Interviewer: What is the target, and where does the binder sit?

Designer: It is a DUF2147 domain-containing protein from Parvularcula maris, possibly just one domain. An antibody Fv sits against a helical stretch near its C-terminus and the neighboring strands and loops. Nothing here is measured: the structures are predictions, and every binding outcome is inferred from them.

Interviewer: The target sequence is MNPLDIEGVWWTRGGNAQVEIEETGSSVRGTIIWTSAAAEVAAGRMVKKDDLPDVYRIGKVLFEDYDRGADRWENGTIYSLEDGKAYASSLRRVDEETLAVEGCLGIFCRTQLFTRASDDEIERLQLVRSAAVLVERPAP

The starting Fv is VH: QVQLQQSGAELVRPGTSVKVSCKASGYTFTNSLMEWIKQRPGQGLEWIGVIFPSDGFANYNEKFRVKATLTADKSSSTAYMQLSSLTSDDSAVYFCARGSFDYWGQGTLVTVSA VL: DIVMTQAAPSVPVTPGESVSISCRSSKSLLRSTGSNYLFWFLQRPGQSPQVLIYRGSNRASGVPDRFSGSGSGTAFTLRISRVEAEDVGVYYCMQSYSLLLTFGSGTRLEIK

Modelled complex:
Amino acid sequence: MNPLDIEGVWWTRGGNAQVEIEETGSSVRGTIIWTSAAAEVAAGRMVKKDDLPDVYRIGKVLFEDYDRGADRWENGTIYSLEDGKAYASSLRRVDEETLAVEGCLGIFCRTQLFTRASDDEIERLQLVRSAAVLVERPAP
Amino acid sequence: QVQLQQSGAELVRPGTSVKVSCKASGYTFTNSLMEWIKQRPGQGLEWIGVIFPSDGFANYNEKFRVKATLTADKSSSTAYMQLSSLTSDDSAVYFCARGSFDYWGQGTLVTVSA
Amino acid sequence: DIVMTQAAPSVPVTPGESVSISCRSSKSLLRSTGSNYLFWFLQRPGQSPQVLIYRGSNRASGVPDRFSGSGSGTAFTLRISRVEAEDVGVYYCMQSYSLLLTFGSGTRLEIK
């Protein structure tokens, strides 16, 4: 298993977002392609119509500008979804389903585990969400 | 290591309800759909419904829409299926499976007997 | 509803021989992406189903290469070469093209 082979769709920790990772030139970039809050807005729930932060996060870059290392993508940048700040980052595939995403502030680092999302799961989730929105929510 | 551990066999009376649990471990519970499948003794497989644990959205086979209720508890990484108004037709083994169908629970036998 | 048909309820086989199991759907399972949304499962006696093939032809992790899936659209075949004793069980196809998942009635593989 090649720890640098990280392209594909990954769930963030907690399951609230999906990130698509692509090689771009000699680096990698992760783009947010789905969030649970955007899905809630699409379902017509609690979030106000003009208050669609997760729709605006779809298409946003979560991480970019990595160097190819011996066993990981290193010296990259990850953007915190909570405060928008940039942190030093490395990415390494741990096994078939798991991506280790490291973010550092100086010498202090934290690693989160992202989980691979299969094409079948992504497409089925979209079916589940579409049907639920149309059927489950009568107008208040 | 991914595991789906289901609750034990149930012997229940007609007209009552039963709640089957499916506890997930070895993966992030909220990152995958949870599917529920019925198998009557010696017979084939029938899809009941699906839940997305992240937000609790569920969809059902129309045949089971009144019979089954799917829920998920993120804090315990456990999915639940409640079967209501039980009849002998509900006697079966019930499986949970995560959305890629690569892992299934061991099955829960429900027997409805007068 | 998409109806899945496995015409043979059982297939006897001698160990070491090859066997094919057929599955037909009432509607094409082929998406514009070129993928066929069909699974093959094996259920051994007293066990949960185990995925063998996804998307019509992809072997699941840990499944021996003597299992292969083929076909497209409405007609699909699971081939088992060099059948072994542990292959005994019921084989089900399932479509995942629609939200409503439907299974074939199963084909029992029996060792003679």
């Amino acid at each position: 298993m090649n720890p640098l082979d990280i392209e594909g769709v990954w769930w963030t920790r907690g399951g609230n977002a999906q990130v698509e990772i692509e090689e771009t030139g000699s680096s990698v970039r992760g783009t947010i392609i789905w969030t649970s809050a955007a899905a809630e807005v699409a379902a017509g729930r609690m979030v106000k119509k003009d208050d669609l932060p997760d729709v605006y996060r779809i298409g946003k870059v979560l991480f970019e500008d990595y160097d190819r290392g011996a066993d990981r993508w290193e010296n990259g940048t990850i953007y915190s979804l909570e405060d928008g700040k940039a942190y030093a980052s490395s990415l390494r595939r741990v096994d078939e389903e798991t991506l280790a995403v490291e973010g550092c502030l100086g010498i202090f680092c934290r690693t989160q585990l992202f989980t691979r999302a299969s094409d079948d799961e992504i497409e089925r989730l979209q079916l589940v969400r579409s049907a639920a929105v149309l059927v489950e929510r009568p107008a208040p | 290591q991914v595991q789906l551990q289901q609750s034990g066999a149930e012997l229940v009376r007609p007209g009552t309800s039963v709640k089957v649990s499916c506890k997930a471990s070895g993966y992030t519970f909220t990152n995958s759909l949870m599917e529920w499948i019925k198998q009557r003794p010696g017979q084939g497989l029938e899809w009941i419904g699906v839940i997305f644990p992240s937000d609790g959205f569920a969809n059902y086979n129309e045949k089971f829409r009144v019979k089954a209720t799917l829920t998920a508890d993120k804090s315990s990484s456990t999915a639940y299926m409640q079967l209501s108004s039980l009849t002998s037709d509900d006697s079966a083994v019930y499986f949970c499976a995560r959305g890629s169908f690569d892992y299934w629970g061991q099955g829960t036998l429900v027997t409805v007997s007068a | 509803d998409i109806v899945m048909t496995q015409a043979a309820p059982s297939v006897p086989v001698t160990p070491g021989e090859s066997v094919s199991i057929s599955c037909r759907s009432s509607k094409s399972l082929l998406r514009s992406t070129g993928s066929n949304y069909l699974f093959w499962f094996l259920q051994r006696p007293g066990q949960s189903p185990q995925v063998l093939i996804y998307r019509g032809s992809n072997r699941a992790s840990g499944v021996p290469d003597r299992f292969s899936g083929s076909g497209s659209g409405t007609a699909f075949t699971l081939r088992i070469s060099r059948v072994e004793a542990e292959d005994v069980g019921v084989y089900y196809c399932m479509q995942s093209y629609s939200l409503l998942l439907t299974f074939g009635s199963g084909t029992r593989l029996e060792i003679k």

How do we refer to residues?

Designer: Numbering is sequential along each chain, not by an antibody scheme. Binder residues are marked heavy or light, and unmarked ones are the target's. Each step is compared with the reference, the best design so far.

Interviewer: We begin with heavy D55Y + heavy F57N + light R55K. What do the original residues touch?

Designer: Heavy D55 forms a salt bridge with R129 but lies near the like-charged E40. Heavy F57 rests against R45, R129 and A132, and light R55 pairs with D119 and D120. The step is predicted to be very harmful. No reliable pose emerges, so the damage cannot be assigned to one substitution.

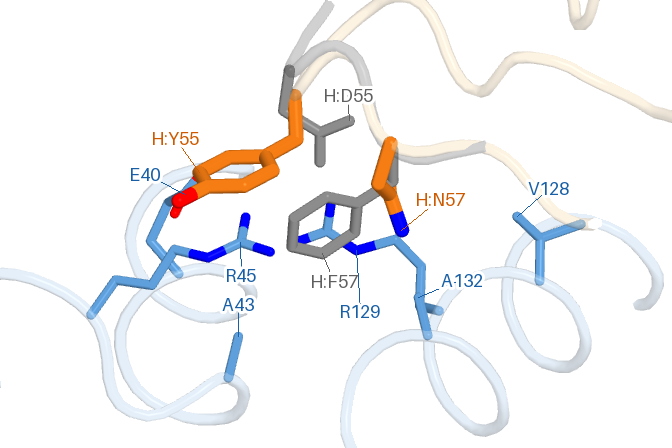
Heavy D55Y + heavy F57N overlaid on the reference pose near E40, R45 and R129, with old side chains gray, new ones orange and target residues blue. These views use one predicted model apiece and draw its polar contacts as dashes; some don't hold up in repeat predictions, and the text doesn't count them.

Interviewer: What about heavy L33Q + heavy F52L + heavy N59M?

Designer: Heavy L33 lies against R124, L125 and V128, and heavy F52 against W11, W34 and L125. Heavy N59 only grazes the helix. The modelled interface deteriorates sharply, leaving the placement uncertain. A polar glutamine and a lost aromatic ring may suit this hydrophobic patch poorly.

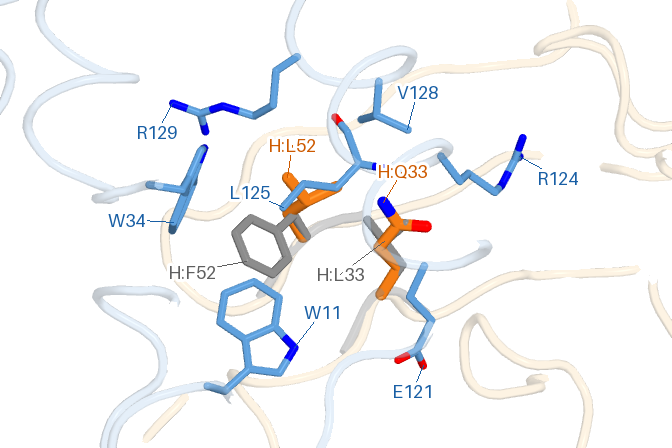
Heavy L33Q + heavy F52L overlaid on the reference pose beside W11, W34, L125 and V128.

Interviewer: Next is heavy F52G + heavy S100T + light Y97H.

Designer: Heavy F52 covers that same patch, heavy S100 has no consistent partner, and light Y97 brushes L127. This is computed to be unfavorable, with no dependable pose. Glycine probably leaves a gap beside the tryptophans, though the other substitutions may contribute.

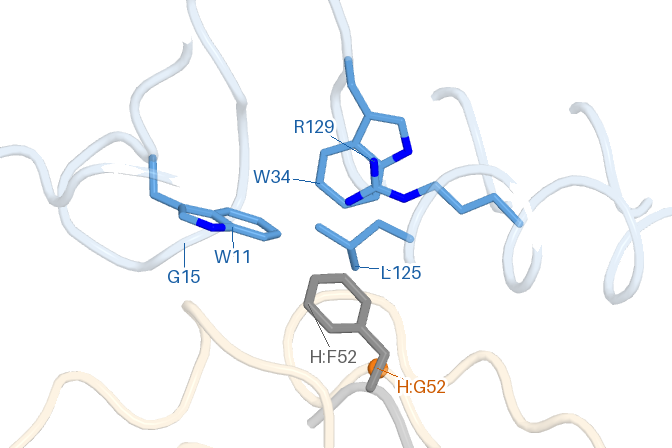
Heavy F52G near W11, W34 and L125.

Interviewer: How does heavy S54N + heavy R98F + light Y37G fare?

Designer: Heavy S54 skims G15, N16 and S36, heavy R98 forms a salt bridge with E97, and light Y37 hydrogen-bonds to E123. The combination is predicted to be harmful. Its pose is unresolved, but losing polar partners for those glutamates is a plausible cost.

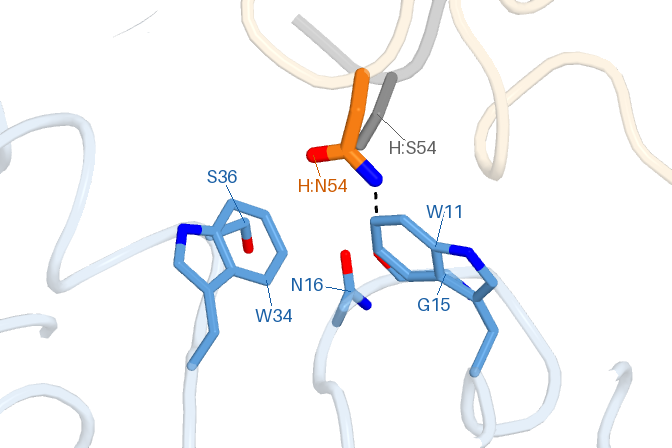
Heavy S54N near G15, N16 and S36.

Interviewer: And heavy D55Y + heavy S100R?

Designer: Heavy D55 sits between R129 and E40, while heavy S100 lacks a regular contact. The modelled interface deteriorates, and the binder has no trustworthy placement. Tyrosine gives up the charge pairing with R129, but its effect cannot be separated from the new arginine's.

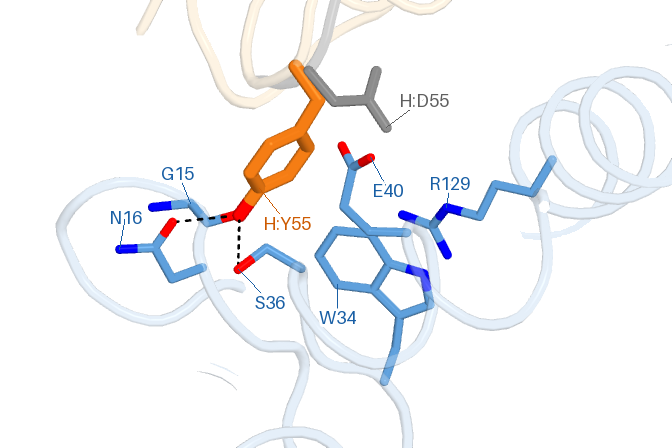
Heavy D55Y near E40 and R129.

Interviewer: What happens with heavy T28V + heavy N31K + heavy S32T?

Designer: In this first heavy-chain loop, heavy T28 grazes T115 and heavy S32 hydrogen-bonds to E121. Heavy N31 hydrogen-bonds to W11, T115 and the G15 backbone. The step is computed to be strongly unfavorable. No convincing pose forms, perhaps because a long, positive lysine disrupts that close polar network.

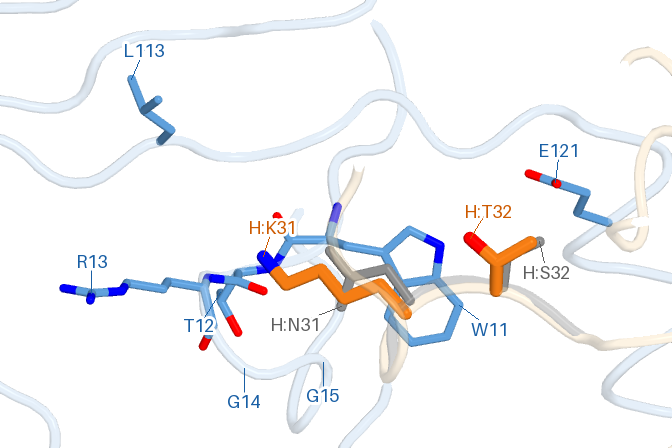
Heavy N31K + heavy S32T overlaid on the reference pose near W11, G15 and E121.

Interviewer: Take light R55Y by itself.

Designer: Light R55 forms salt bridges with D119 and D120. Replacing it is predicted to be very harmful. There is no reliable pose to inspect, but the substitution stands alone, and the likely lesson is that this acidic patch needs a positive partner.

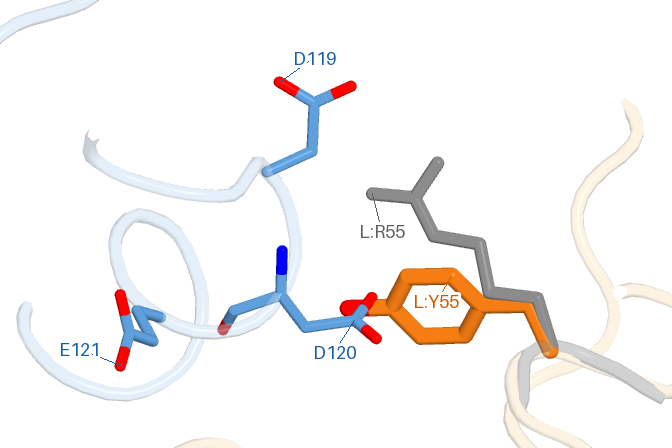
Light R55Y overlaid on the reference pose beside D119 and D120.

Interviewer: What does light L99T do?

Designer: Light L99 leans on V128 and hydrogen-bonds to R124 through its backbone. The modelled interface improves, making this the new reference. Threonine keeps those contacts and adds A131, so a compact side chain may fit the helix better. Elsewhere, heavy S54 takes over the hydrogen bond to G14 from heavy T30, and some heavy-chain packing loosens.

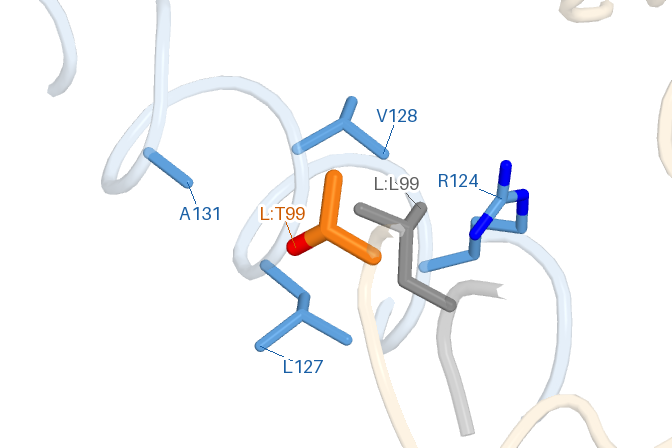
Light L99T near R124, V128 and A131.

Interviewer: From there, what about heavy S100L + light Y37R?

Designer: Heavy S100 now just reaches E121, and light Y37 hydrogen-bonds to E123. The pair is computed to be favorable, and both carry forward. Leucine packs against D120 and E121, while arginine forms salt bridges with D120 and E123, although heavy S32 loses its bond to E121. Fuller packing and better charge matching could each contribute.

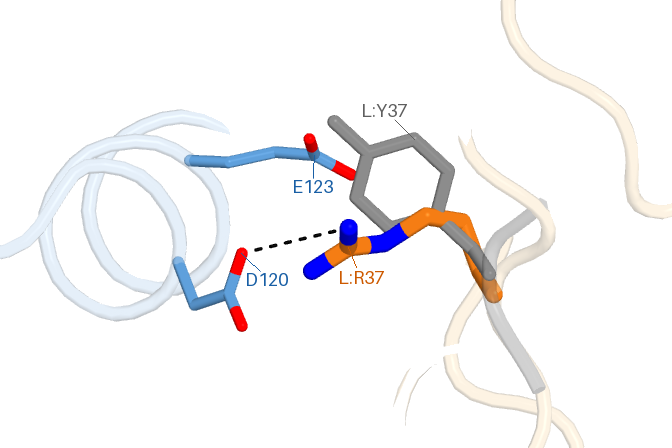
Light Y37R beside D120 and E123.

Interviewer: Now consider heavy N59I + light Y54F + light R55G.

Designer: Heavy N59 hydrogen-bonds to the V128 backbone and touches L134. Light Y54, in the framework, grazes D120, which pairs with light R55. The modelled interface deteriorates badly, with no settled pose. Losing that arginine again is a reasonable suspect, though not the only one.

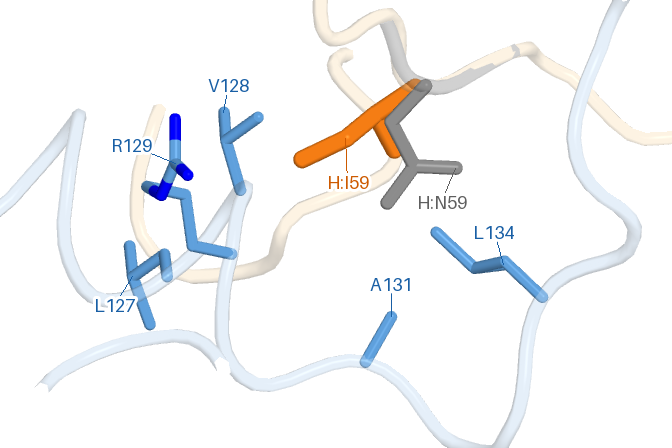
Heavy N59I overlaid on the reference pose near V128, A131 and L134.

Interviewer: And heavy N59V alone?

Designer: Heavy N59 supplies that bond to V128 and the contact with L134. The substitution is predicted to be harmful. Valine packs against V128 and A131, but it cannot make the side-chain hydrogen bond, and heavy D55 ends up near E40. In this background, the packing apparently does not repay those costs.

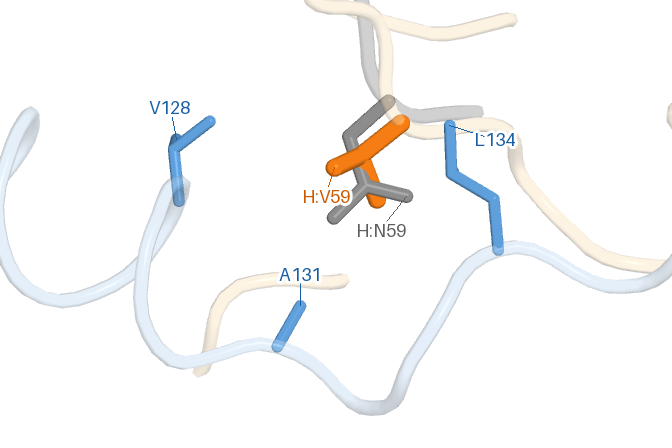
Heavy N59V near V128, A131 and L134.

Interviewer: How about heavy T30S + heavy S32H + light R37M?

Designer: Heavy T30 rests on G14, heavy S32 hardly reaches E121, and light R37 bridges D120 and E123. This is computed to be unfavorable. Histidine gains a hydrogen bond to E121, but serine and methionine only graze G14 and E123, respectively. The lost salt bridges may outweigh the gain.

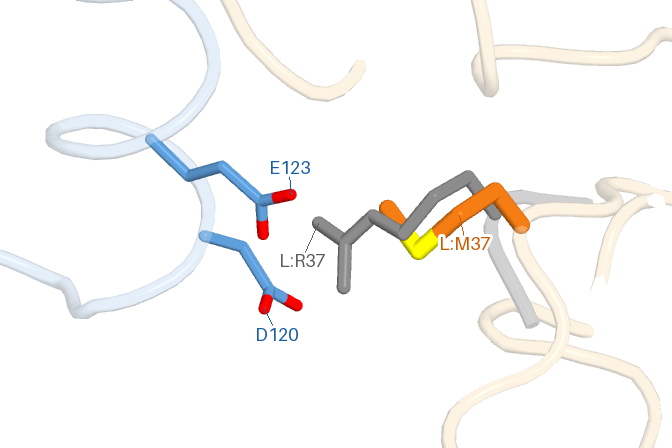
Light R37M beside D120 and E123.

Interviewer: What comes of heavy F57Q + light T99W?

Designer: Heavy F57 spreads across E40, R45, V128, R129 and L134. Light T99 touches V128 and hydrogen-bonds to R124 and the L127 backbone. The modelled interface deteriorates. Glutamine retains only R45, while tryptophan keeps the R124 bond and packs against L127 and A131 but loses the L127 hydrogen bond. Either loss could be responsible.

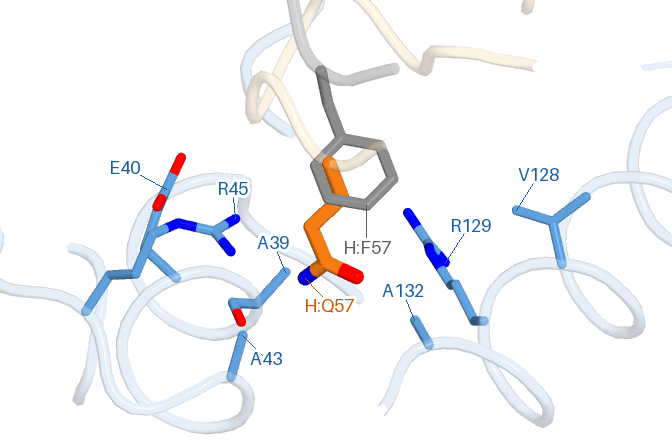
Heavy F57Q near E40, R45, V128 and R129.

Interviewer: Then we have heavy N31E + heavy N59V + light G56A.

Designer: Heavy N31 touches W11 and hydrogen-bonds to G15 and T115. Heavy N59 still meets V128 and L134, and light G56 has no regular partner. The step is predicted to be helpful and becomes the reference. Glutamate keeps the T115 bond and packs against W11 and G15, valine covers V128, A131 and A132, and alanine stays off the target. Heavy T28 and heavy T30 gain packing on G14 and G15, though heavy D55 loses its salt bridge. Since valine alone was unfavorable, the gain seems to depend on its companions.

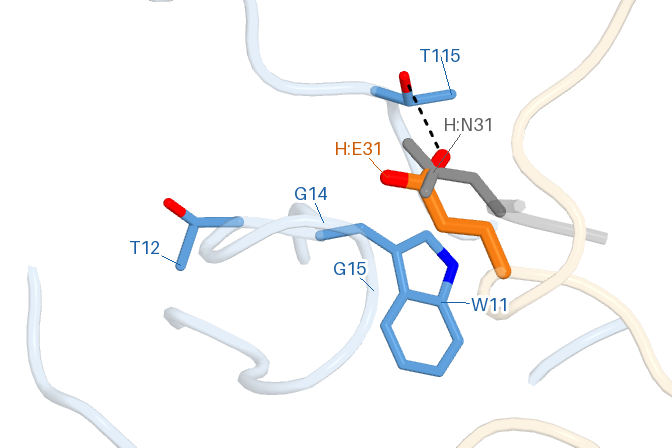
Heavy N31E near W11, G15 and T115.

Interviewer: What about heavy V59I?

Designer: Heavy V59 sits against V128, A131 and A132. The change is computed to be strongly unfavorable, and no credible pose remains. Isoleucine is only one carbon larger, which suggests little spare room against the helix.

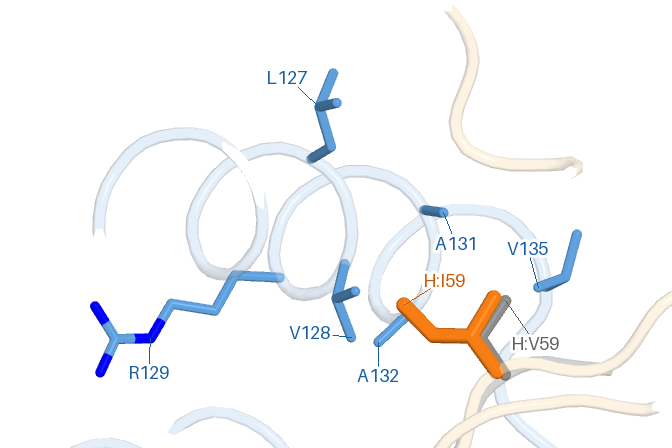
Heavy V59I overlaid on the reference pose near V128, A131 and A132.

Interviewer: And heavy E31N, which restores the starting residue?

Designer: Heavy E31 packs against W11 and G15 and hydrogen-bonds to T115. The reversion is predicted to be very harmful. Asparagine keeps W11 and T115, but heavy T28 and heavy T30 lose contacts with G14 and G15. Glutamate therefore matters in this background, perhaps by seating the loop. The contacts do not fully explain so large a drop, since heavy D55 regains its salt bridge.

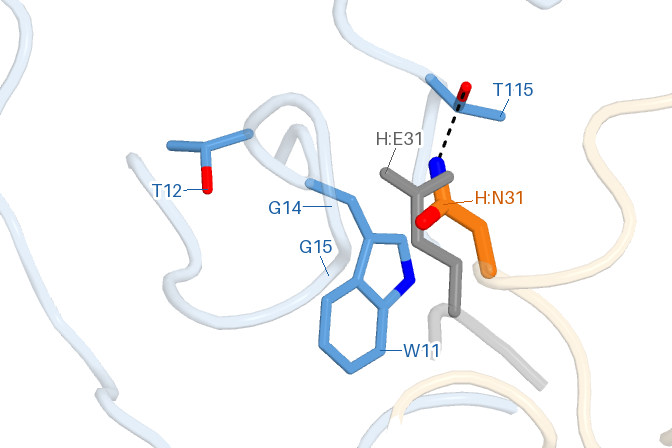
Heavy E31N near W11, G14, G15 and T115.

Interviewer: What does light R31M do?

Designer: Light R31 lies against E123 and forms a salt bridge with it. The modelled interface deteriorates severely, and the pose becomes uncertain. Methionine offers length without charge, so the charge is probably what counts.

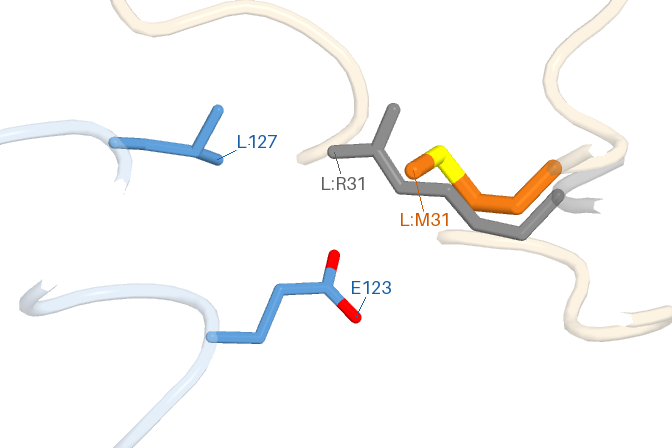
Light R31M overlaid on the reference pose near E123 and L127.

Interviewer: Which design comes out best overall?

Designer: The one carrying heavy N31E + heavy N59V + heavy S100L + light Y37R + light G56A + light L99T. It is predicted to be far better than the start, with a confidently modelled interface. Its sequence is VH: QVQLQQSGAELVRPGTSVKVSCKASGYTFTESLMEWIKQRPGQGLEWIGVIFPSDGFAVYNEKFRVKATLTADKSSSTAYMQLSSLTSDDSAVYFCARGLFDYWGQGTLVTVSA VL: DIVMTQAAPSVPVTPGESVSISCRSSKSLLRSTGSNRLFWFLQRPGQSPQVLIYRASNRASGVPDRFSGSGSGTAFTLRISRVEAEDVGVYYCMQSYSTLLTFGSGTRLEIK

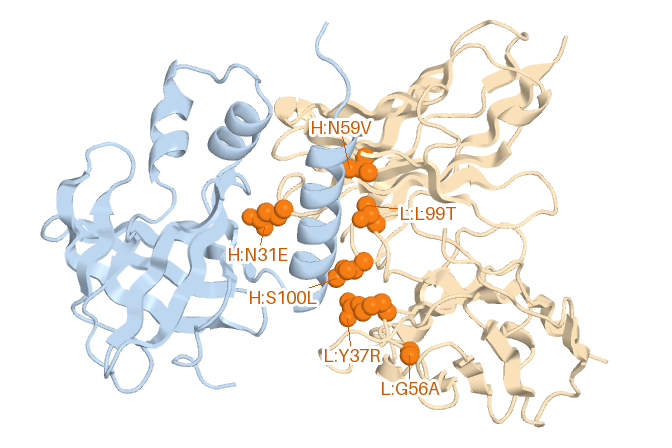
The whole final complex, with the target pale blue, the binder pale orange and side chains that differ from the start as orange spheres.

Interviewer: So what does this target want from a binder?

Designer: The predictions favor positive side chains facing D120 and E123, supplied by light R31, light R37 and light R55, with heavy L100 packing alongside. R124 takes a salt bridge from heavy E35 and a backbone hydrogen bond from light T99.

They also favor hydrophobic cover: heavy L33 on L125 and V128, aromatic heavy F52 against W11 and W34, and heavy F57 by R45 and A132. Around V128 and A131, compact residues fit, namely light T99 and, in the final background, heavy V59. In that same background, heavy E31 is preferred to asparagine beside W11, G15 and T115.

The predictions argue against neutralizing those light-chain arginines or enlarging heavy V59. Replacing the two phenylalanines also looks risky, although that evidence comes only from combined substitutions.